The target was an HTH marR-type domain-containing protein from Bacillales.

Target sequence: MAISKDRSIGFASVRTSKKMSRTINFYLKSYNITSEQWSVLRTLSEHDHISQKELSIRADKDQATLTKILDLLEKSEVIKRKVNPSDRRSFLIMITEKGKKLVEEVAPYLEEIFSKIINGIDEESLHIYLKVLQQIEDNADSLLEDVNN

Starting binder sequence: SELTPKQRARIRFLAYEAFQGFRQENLAVLRRKRRRGERVSAEERREFRRKARALAREVFADARRRGASREEARRIAGGHLRPLLRAVRKLQ

Predicted complex (target, then binder):
Amino acid sequence: MAISKDRSIGFASVRTSKKMSRTINFYLKSYNITSEQWSVLRTLSEHDHISQKELSIRADKDQATLTKILDLLEKSEVIKRKVNPSDRRSFLIMITEKGKKLVEEVAPYLEEIFSKIINGIDEESLHIYLKVLQQIEDNADSLLEDVNN
Amino acid sequence: SELTPKQRARIRFLAYEAFQGFRQENLAVLRRKRRRGERVSAEERREFRRKARALAREVFADARRRGASREEARRIAGGHLRPLLRAVRKLQ
Repeated sequence: MAISKDRSIGFASVRTSKKMSRTINFYLKSYNITSEQWSVLRTLSEHDHISQKELSIRADKDQATLTKILDLLEKSEVIKRKVNPSDRRSFLIMITEKGKKLVEEVAPYLEEIFSKIINGIDEESLHIYLKVLQQIEDNADSLLEDVNN
Repeated sequence: SELTPKQRARIRFLAYEAFQGFRQENLAVLRRKRRRGERVSAEERREFRRKARALAREVFADARRRGASREEARRIAGGHLRPLLRAVRKLQ
């Protein structure tokens, strides 16, 4: 029986990613943020004072989706926005002290959760997994680059 | 002085983990920029190379501290660095 790569590799990768996301969202409920909001906030903690355009690229989210997330994060006072003095059609996005404290609490908590998710997997297997993921990403990126060029 | 297979696996794992983080924070970002129709400037490419080489030096030093020979540490760090330098050369 020939096993379809789409059904075996493709579906399994998507299913696993969704299960990890659901697990992360479950544990993030106590912090009143979603995994999508966390992704954006974490990115800002590492790249503060950047434009919404730059944040869209770094977090890999379209502008409409990002705007909704930033609205929620601003309402929670973990970020703020101001008009970019160098380009008044754009905003600079900044993490607040409240946002930094939230990242300091959530980051180690999520590391603990991920340790449980990979429990029972030895380092050699994780090494192979990371190597395979990197190759798959490189192949996908190369295919997309060929289409655009 | 000789490393066990487990010690070698540990060194390789840490190197992969570090460079995977670098790829997500730097290479993936530049590739997404290009896919969205934006140019990658010469300054951005120079900064990428500078950071990649700095990480390679850190990975080399760490492998040496863990007991890898100079030749093996160079092979590990260079094996990750060279593909990154090639990838950024294709971005404009």

All structures and binding effects were computed rather than measured, and these predictions may be mistaken.

## Val29 to Leu

The mutant with binder Val29 changed to Leu ranked worse than the starting design, which remained the current lead. Valine, on the binder's first helix, had rested against target Arg58. Leucine is also hydrophobic but reaches farther and may have fitted less well, although the mutant could not be placed reliably enough to tell.

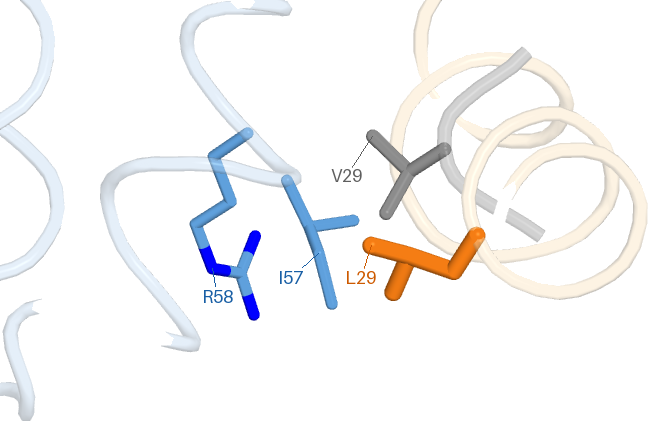
Binder Val29 to Leu is shown with target Ile57 and Arg58, with the old side chain gray, the new one orange and target residues blue. The close-ups each come from a single predicted structure, whose polar contacts are dashed; the text counts only contacts that most of the models share.

## Arg31 to Lys

Changing binder Arg31 to Lys left the ranking about the same, so arginine stayed. It had formed salt bridges with target Asp138, Asp141 and Glu145, whereas lysine paired only with Asp141. Binder Arg35 also lost its bridge to that aspartate. A positive charge beside this acidic patch may have been sufficient, even without arginine's broader reach.

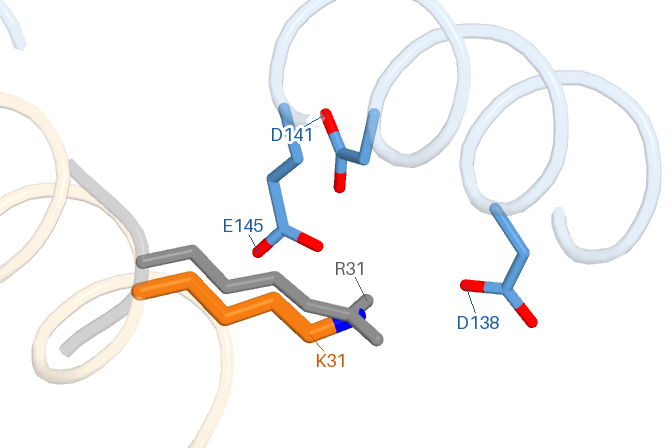
Binder Arg31 to Lys is shown with target Asp138, Asp141 and Glu145.

## Arg36 to Thr

With Arg36 changed to Thr, the binder was predicted to bind more weakly, and the mutation was dropped. Arginine had hydrogen-bonded to the backbone and side chain of target Ser56, lain against Ile57 and paired with Asp60. Short, neutral threonine probably could not replace those interactions, but its own contacts were uncertain.

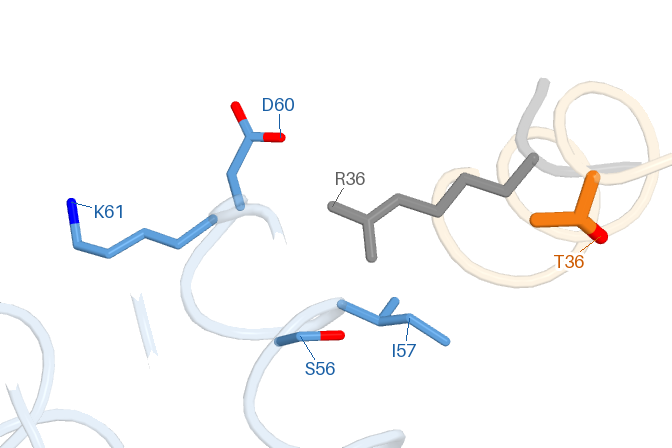
Binder Arg36 to Thr appears with target Ser56, Ile57, Asp60 and Lys61.

## Phe13 to Tyr

Mutating binder Phe13 to Tyr improved the modelled interface, and this mutant became the current lead. Phenylalanine had touched target Leu126 and His127 from the first helix; tyrosine kept both and added Glu123 and Leu130. Elsewhere, binder Arg12 settled against target His127, while binder Arg35 left target Leu144. Tyrosine adds a polar hydroxyl to the same ring, but no hydrogen bond appeared for it, so the benefit may have come from a small repositioning along the target helix.

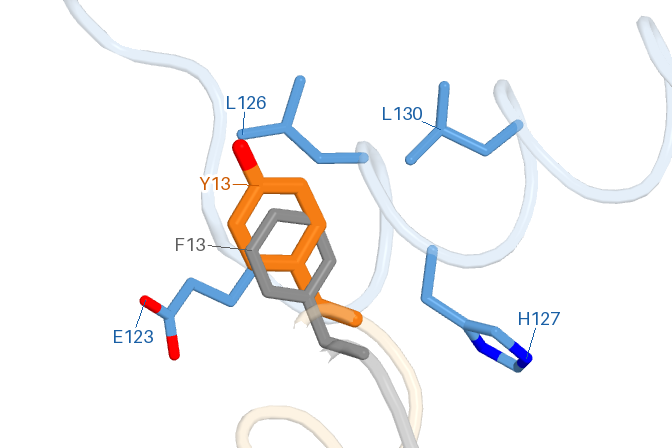
Binder Phe13 to Tyr is drawn with target Glu123, Leu126, His127 and Leu130.

## Arg36 to Asn

Replacing binder Arg36 with Asn brought a predicted loss against the current lead and was not kept. Arginine had still engaged target Ser56, Ile57 and Asp60. Asparagine can form hydrogen bonds but, like threonine, lacks the length and charge that seemed useful in this lead. No dependable bound arrangement emerged to test that explanation.

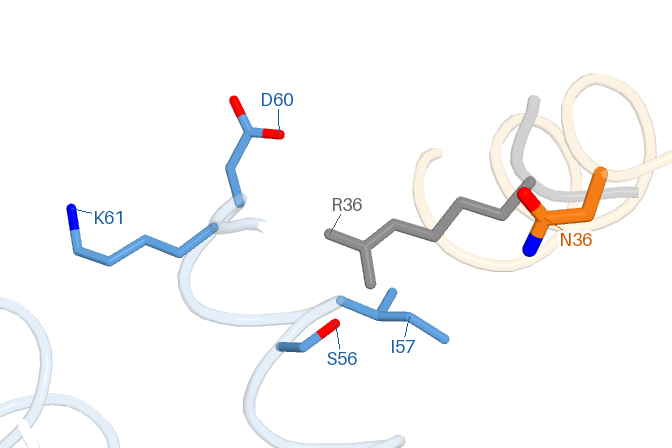
Binder Arg36 to Asn is shown with target Ser56, Ile57, Asp60 and Lys61.

## Arg35 to Lys

When binder Arg35 became Lys, the mutant ranked far worse and was set aside. This arginine, near the end of the first helix, had no consistent target partner in the current lead, and the mutant's placement was uncertain. Preserving the charge was not enough, and the contacts did not explain why.

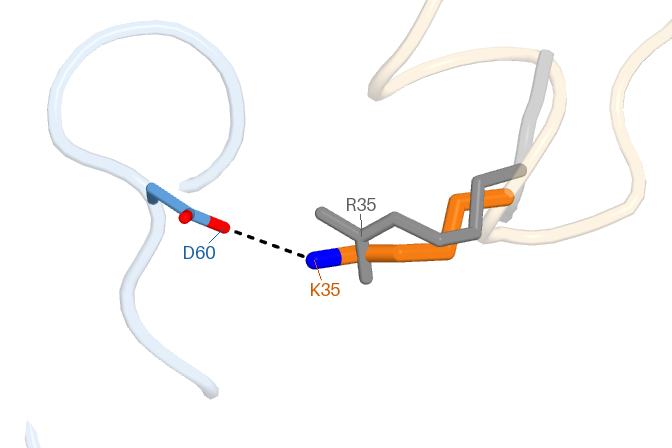
Binder Arg35 to Lys appears with target Asp60.

## Arg35 to Ala

The binder's Arg35 to Ala mutation produced a large predicted loss, leaving the current lead in place. Alanine suits a helix but removes the charge and most of the side chain. With no persistent arginine contact to lose and no trustworthy model of the mutant complex, the cause again remained unclear.

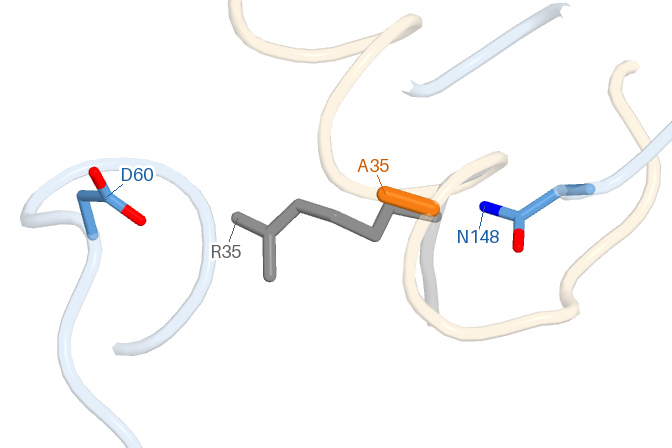
Binder Arg35 to Ala is drawn with target Asp60 and Asn148.

## Glu38 to Ile

With Glu38 mutated to Ile, the binder was predicted to bind more tightly and became the current lead, also carrying Tyr13. Glutamate, in the loop after the first helix, had formed a salt bridge with target Lys53. Isoleucine instead nestled against target Ile57. Exposed salt bridges compete with water and often contribute little, so covering a hydrophobic side chain may have been the better trade.

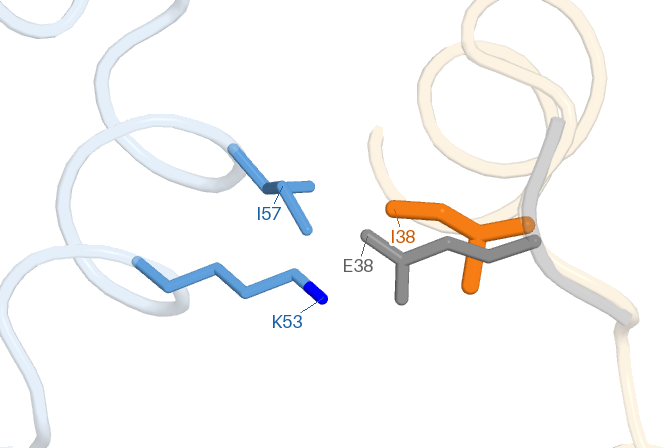
Binder Glu38 to Ile is shown with target Lys53 and Ile57.

## Ala9 to His

Changing binder Ala9 to His made the modelled interface deteriorate sharply, so alanine was retained. Early in the first helix, it had fitted against target Glu123 and Glu124; histidine met Glu124 and His127 instead. Nearby, binder Arg10, Arg12 and Tyr13 lost their packing against target Glu123, His127 and Leu126, respectively. The bulkier ring probably displaced its neighbours, and new contacts farther away, including a hydrogen bond from binder Arg23 to target Gln134, did not compensate.

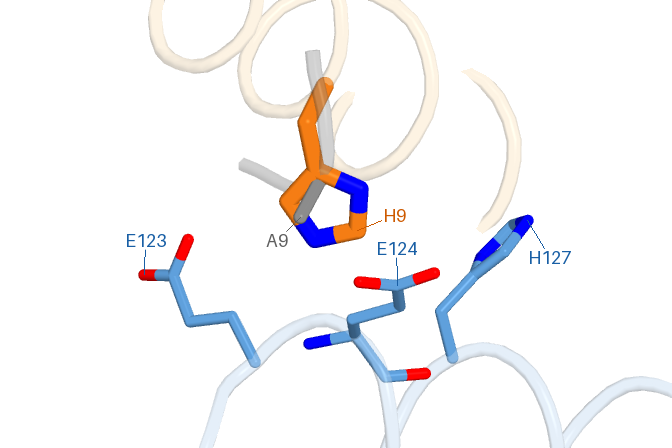
Binder Ala9 to His appears with target Glu123, Glu124 and His127.

## Lys33 to Gln

The binder mutant Lys33 to Gln ranked far worse than the current lead and was discarded. Lysine, late in the first helix, had lain against target Ile57, which glutamine only grazed. Binder Ala9 also lost contact with target Glu124. Lysine's long hydrocarbon stem and charged tip may have suited this spot by covering Ile57 while staying compatible with water.

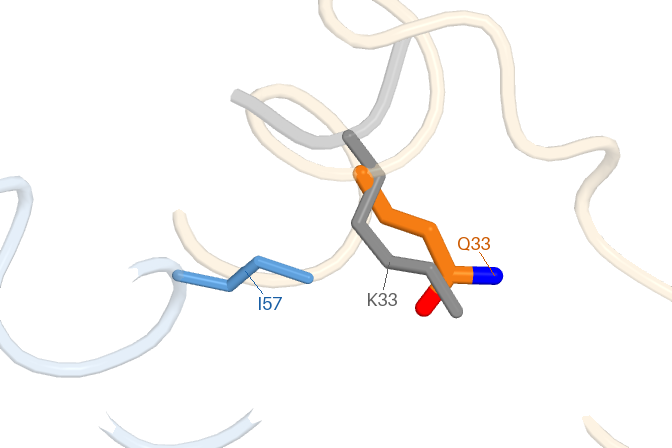
Binder Lys33 to Gln is drawn with target Ile57.

## Tyr16 to Ser

Mutating binder Tyr16 to Ser gave a large predicted gain, and Ser16 joined Tyr13 and Ile38 in the current lead. Tyrosine had spread from the first helix across target His127, Leu130, Lys131 and Gln134. Serine kept the Leu130 contact and hydrogen-bonded to His127. Hydrogen bonds involving backbone atoms also appeared between binder Arg12 and target His127 and between binder Arg23 and target Gln134, while binder Arg32 met target Ile57. A small polar side chain may have let the helix seat better than the large ring had allowed.

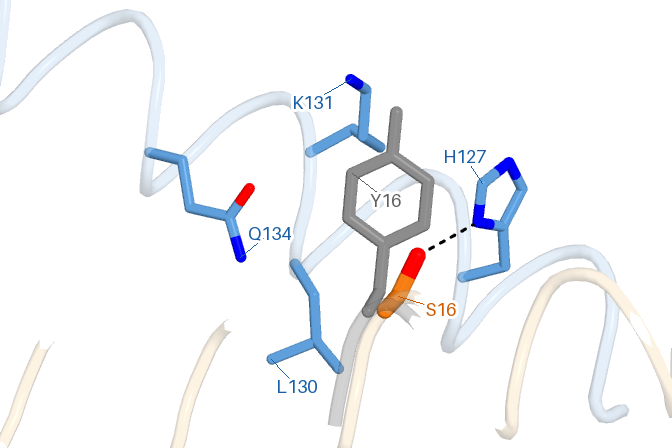
Binder Tyr16 to Ser is shown with target His127, Leu130, Lys131 and Gln134.

## Tyr13 to Phe

Returning binder Tyr13 to Phe left predicted binding essentially unchanged, and tyrosine stayed. Either ring now touched target Glu123, Leu126, His127 and Leu130. The hydroxyl therefore seemed dispensable in this lead despite tyrosine's earlier advantage, perhaps because the intervening mutations helped position the ring.

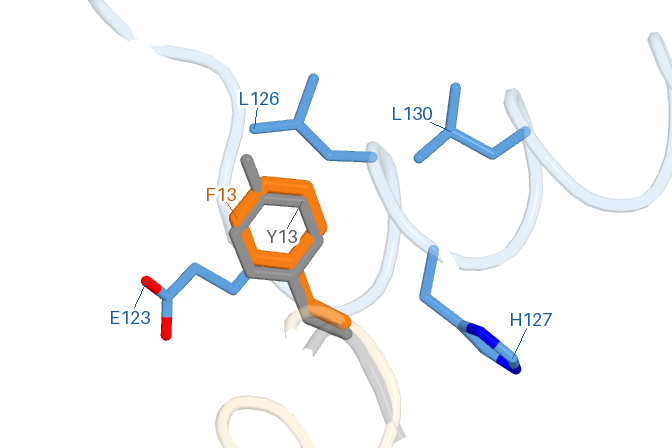
Binder Tyr13 to Phe appears with target Glu123, Leu126, His127 and Leu130.

## Lys33 to Met

With Lys33 changed to Met, the binder was predicted to bind far more weakly, so lysine remained. It had been resting against target Ile57, whereas the mutant had no reliably modelled position. Methionine is long and hydrophobic but, like glutamine, uncharged. Together, these mutants suggested that the positive charge mattered, although lysine showed no salt bridge to the target.

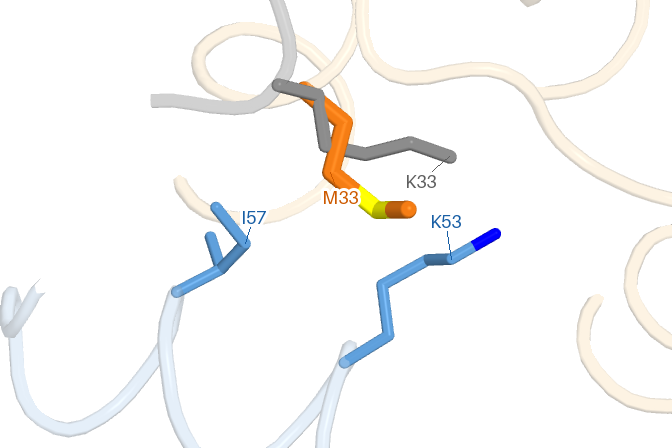
Binder Lys33 to Met is drawn with target Lys53 and Ile57.

## Ser16 to Thr

The binder's Ser16 to Thr mutant ranked about level with the current lead and did not replace it. Threonine preserved the hydrogen bond to target His127 and the contact with Leu130, and also reached Lys131, while binder Ala9 slipped away from target Glu123. The site apparently had room for an extra methyl group on a small hydroxyl-bearing residue.

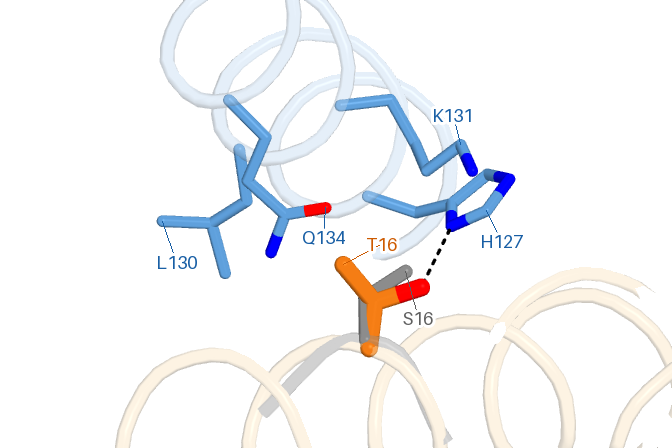
Binder Ser16 to Thr is shown with target His127, Leu130, Lys131 and Gln134.

## Arg35 to Ser

Substituting Ser for binder Arg35 brought neither a predicted gain nor a loss, and arginine was kept. By now it formed a salt bridge with target Asp60, while serine found no lasting partner. The contacts did not explain why this was tolerated when lysine and alanine had been so costly. Both the lead and the replacement differed, so their effects could not be separated.

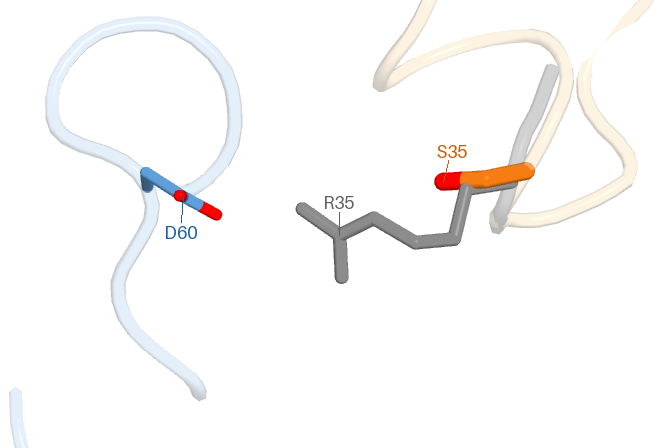
Binder Arg35 to Ser appears with target Asp60.

## Glu25 to Gln

After binder Glu25 was changed to Gln, the modelled interface fared about the same, and the current lead stood. Glutamate, on the first helix, had hydrogen-bonded to target His47 while lying near the similarly charged Glu46. Neutral glutamine hydrogen-bonded to both, but binder Arg35 lost its bridge to target Asp60. These effects may have cancelled, or the repulsion may have been mild to begin with.

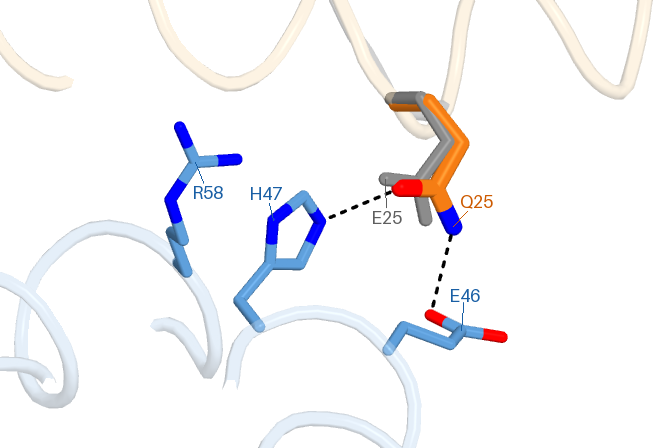
Binder Glu25 to Gln is drawn with target Glu46, His47 and Arg58.

## Arg36 to Asn, with Ser16 and Ile38

Tried in the current lead, binder Arg36 to Asn ranked about the same and was not adopted. Asparagine gave up the hydrogen bonds to target Ser56 but still touched Ile57, and binder Ile38 gained contact with target Lys53. Arg36 no longer bridged to target Asp60 in this lead, so there may have been less to lose than when the same mutation ranked worse.

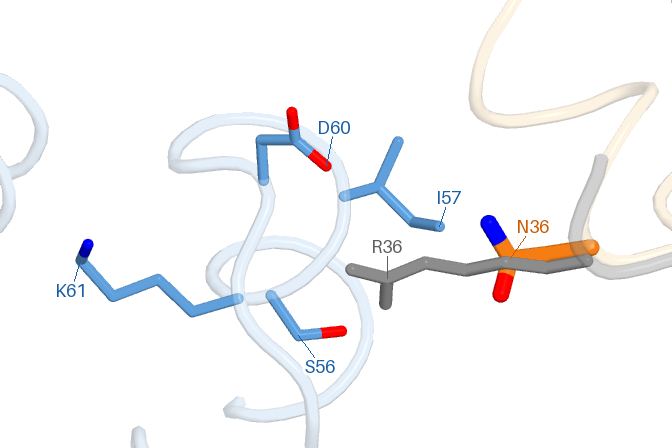
Binder Arg36 to Asn appears with target Ser56, Ile57, Asp60 and Lys61.

## What the predictions favored

The best design overall combined Phe13 to Tyr, Tyr16 to Ser and Glu38 to Ile. It ranked far better than the start, and its interface was predicted with confidence.

Final binder sequence: SELTPKQRARIRYLASEAFQGFRQENLAVLRRKRRRGIRVSAEERREFRRKARALAREVFADARRRGASREEARRIAGGHLRPLLRAVRKLQ

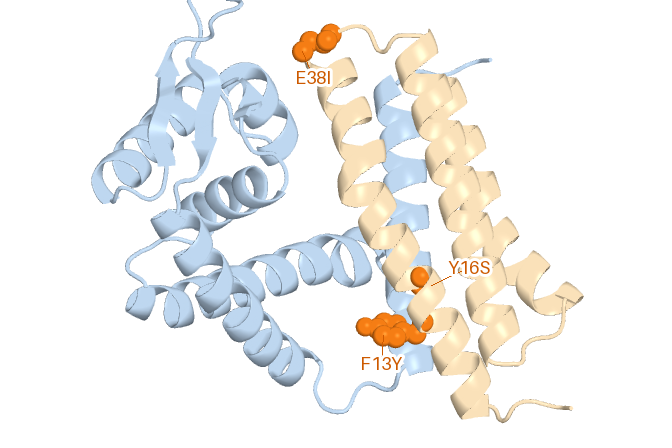
The whole final complex is shown with the target pale blue, the binder pale orange and the side chains that differ from the start as orange spheres.

The binder's first helix carried most of the modelled interface. Against the target helix around His127 and Leu130, the predictions favored a small residue at binder position 9, an aromatic ring at 13 and serine or threonine at 16. Binder Arg10, Arg12, Arg23 and Arg31 matched acidic target residues from Glu123 to Asp141, with lysine tolerated at 31.

Around target Ile57 to Asp60, where binder Arg32 supplied hydrogen bonds and a salt bridge, the predictions favored valine at binder position 29, lysine at 33 and hydrophobic isoleucine at 38. Arginine was the safest choice at 35 and 36, although the final lead tolerated serine and asparagine there, respectively, as separate mutations. The changes to avoid in the binder, by these predictions, were bulky rings at 9 or 16, the longer leucine at 29 and removal of the charge at 33.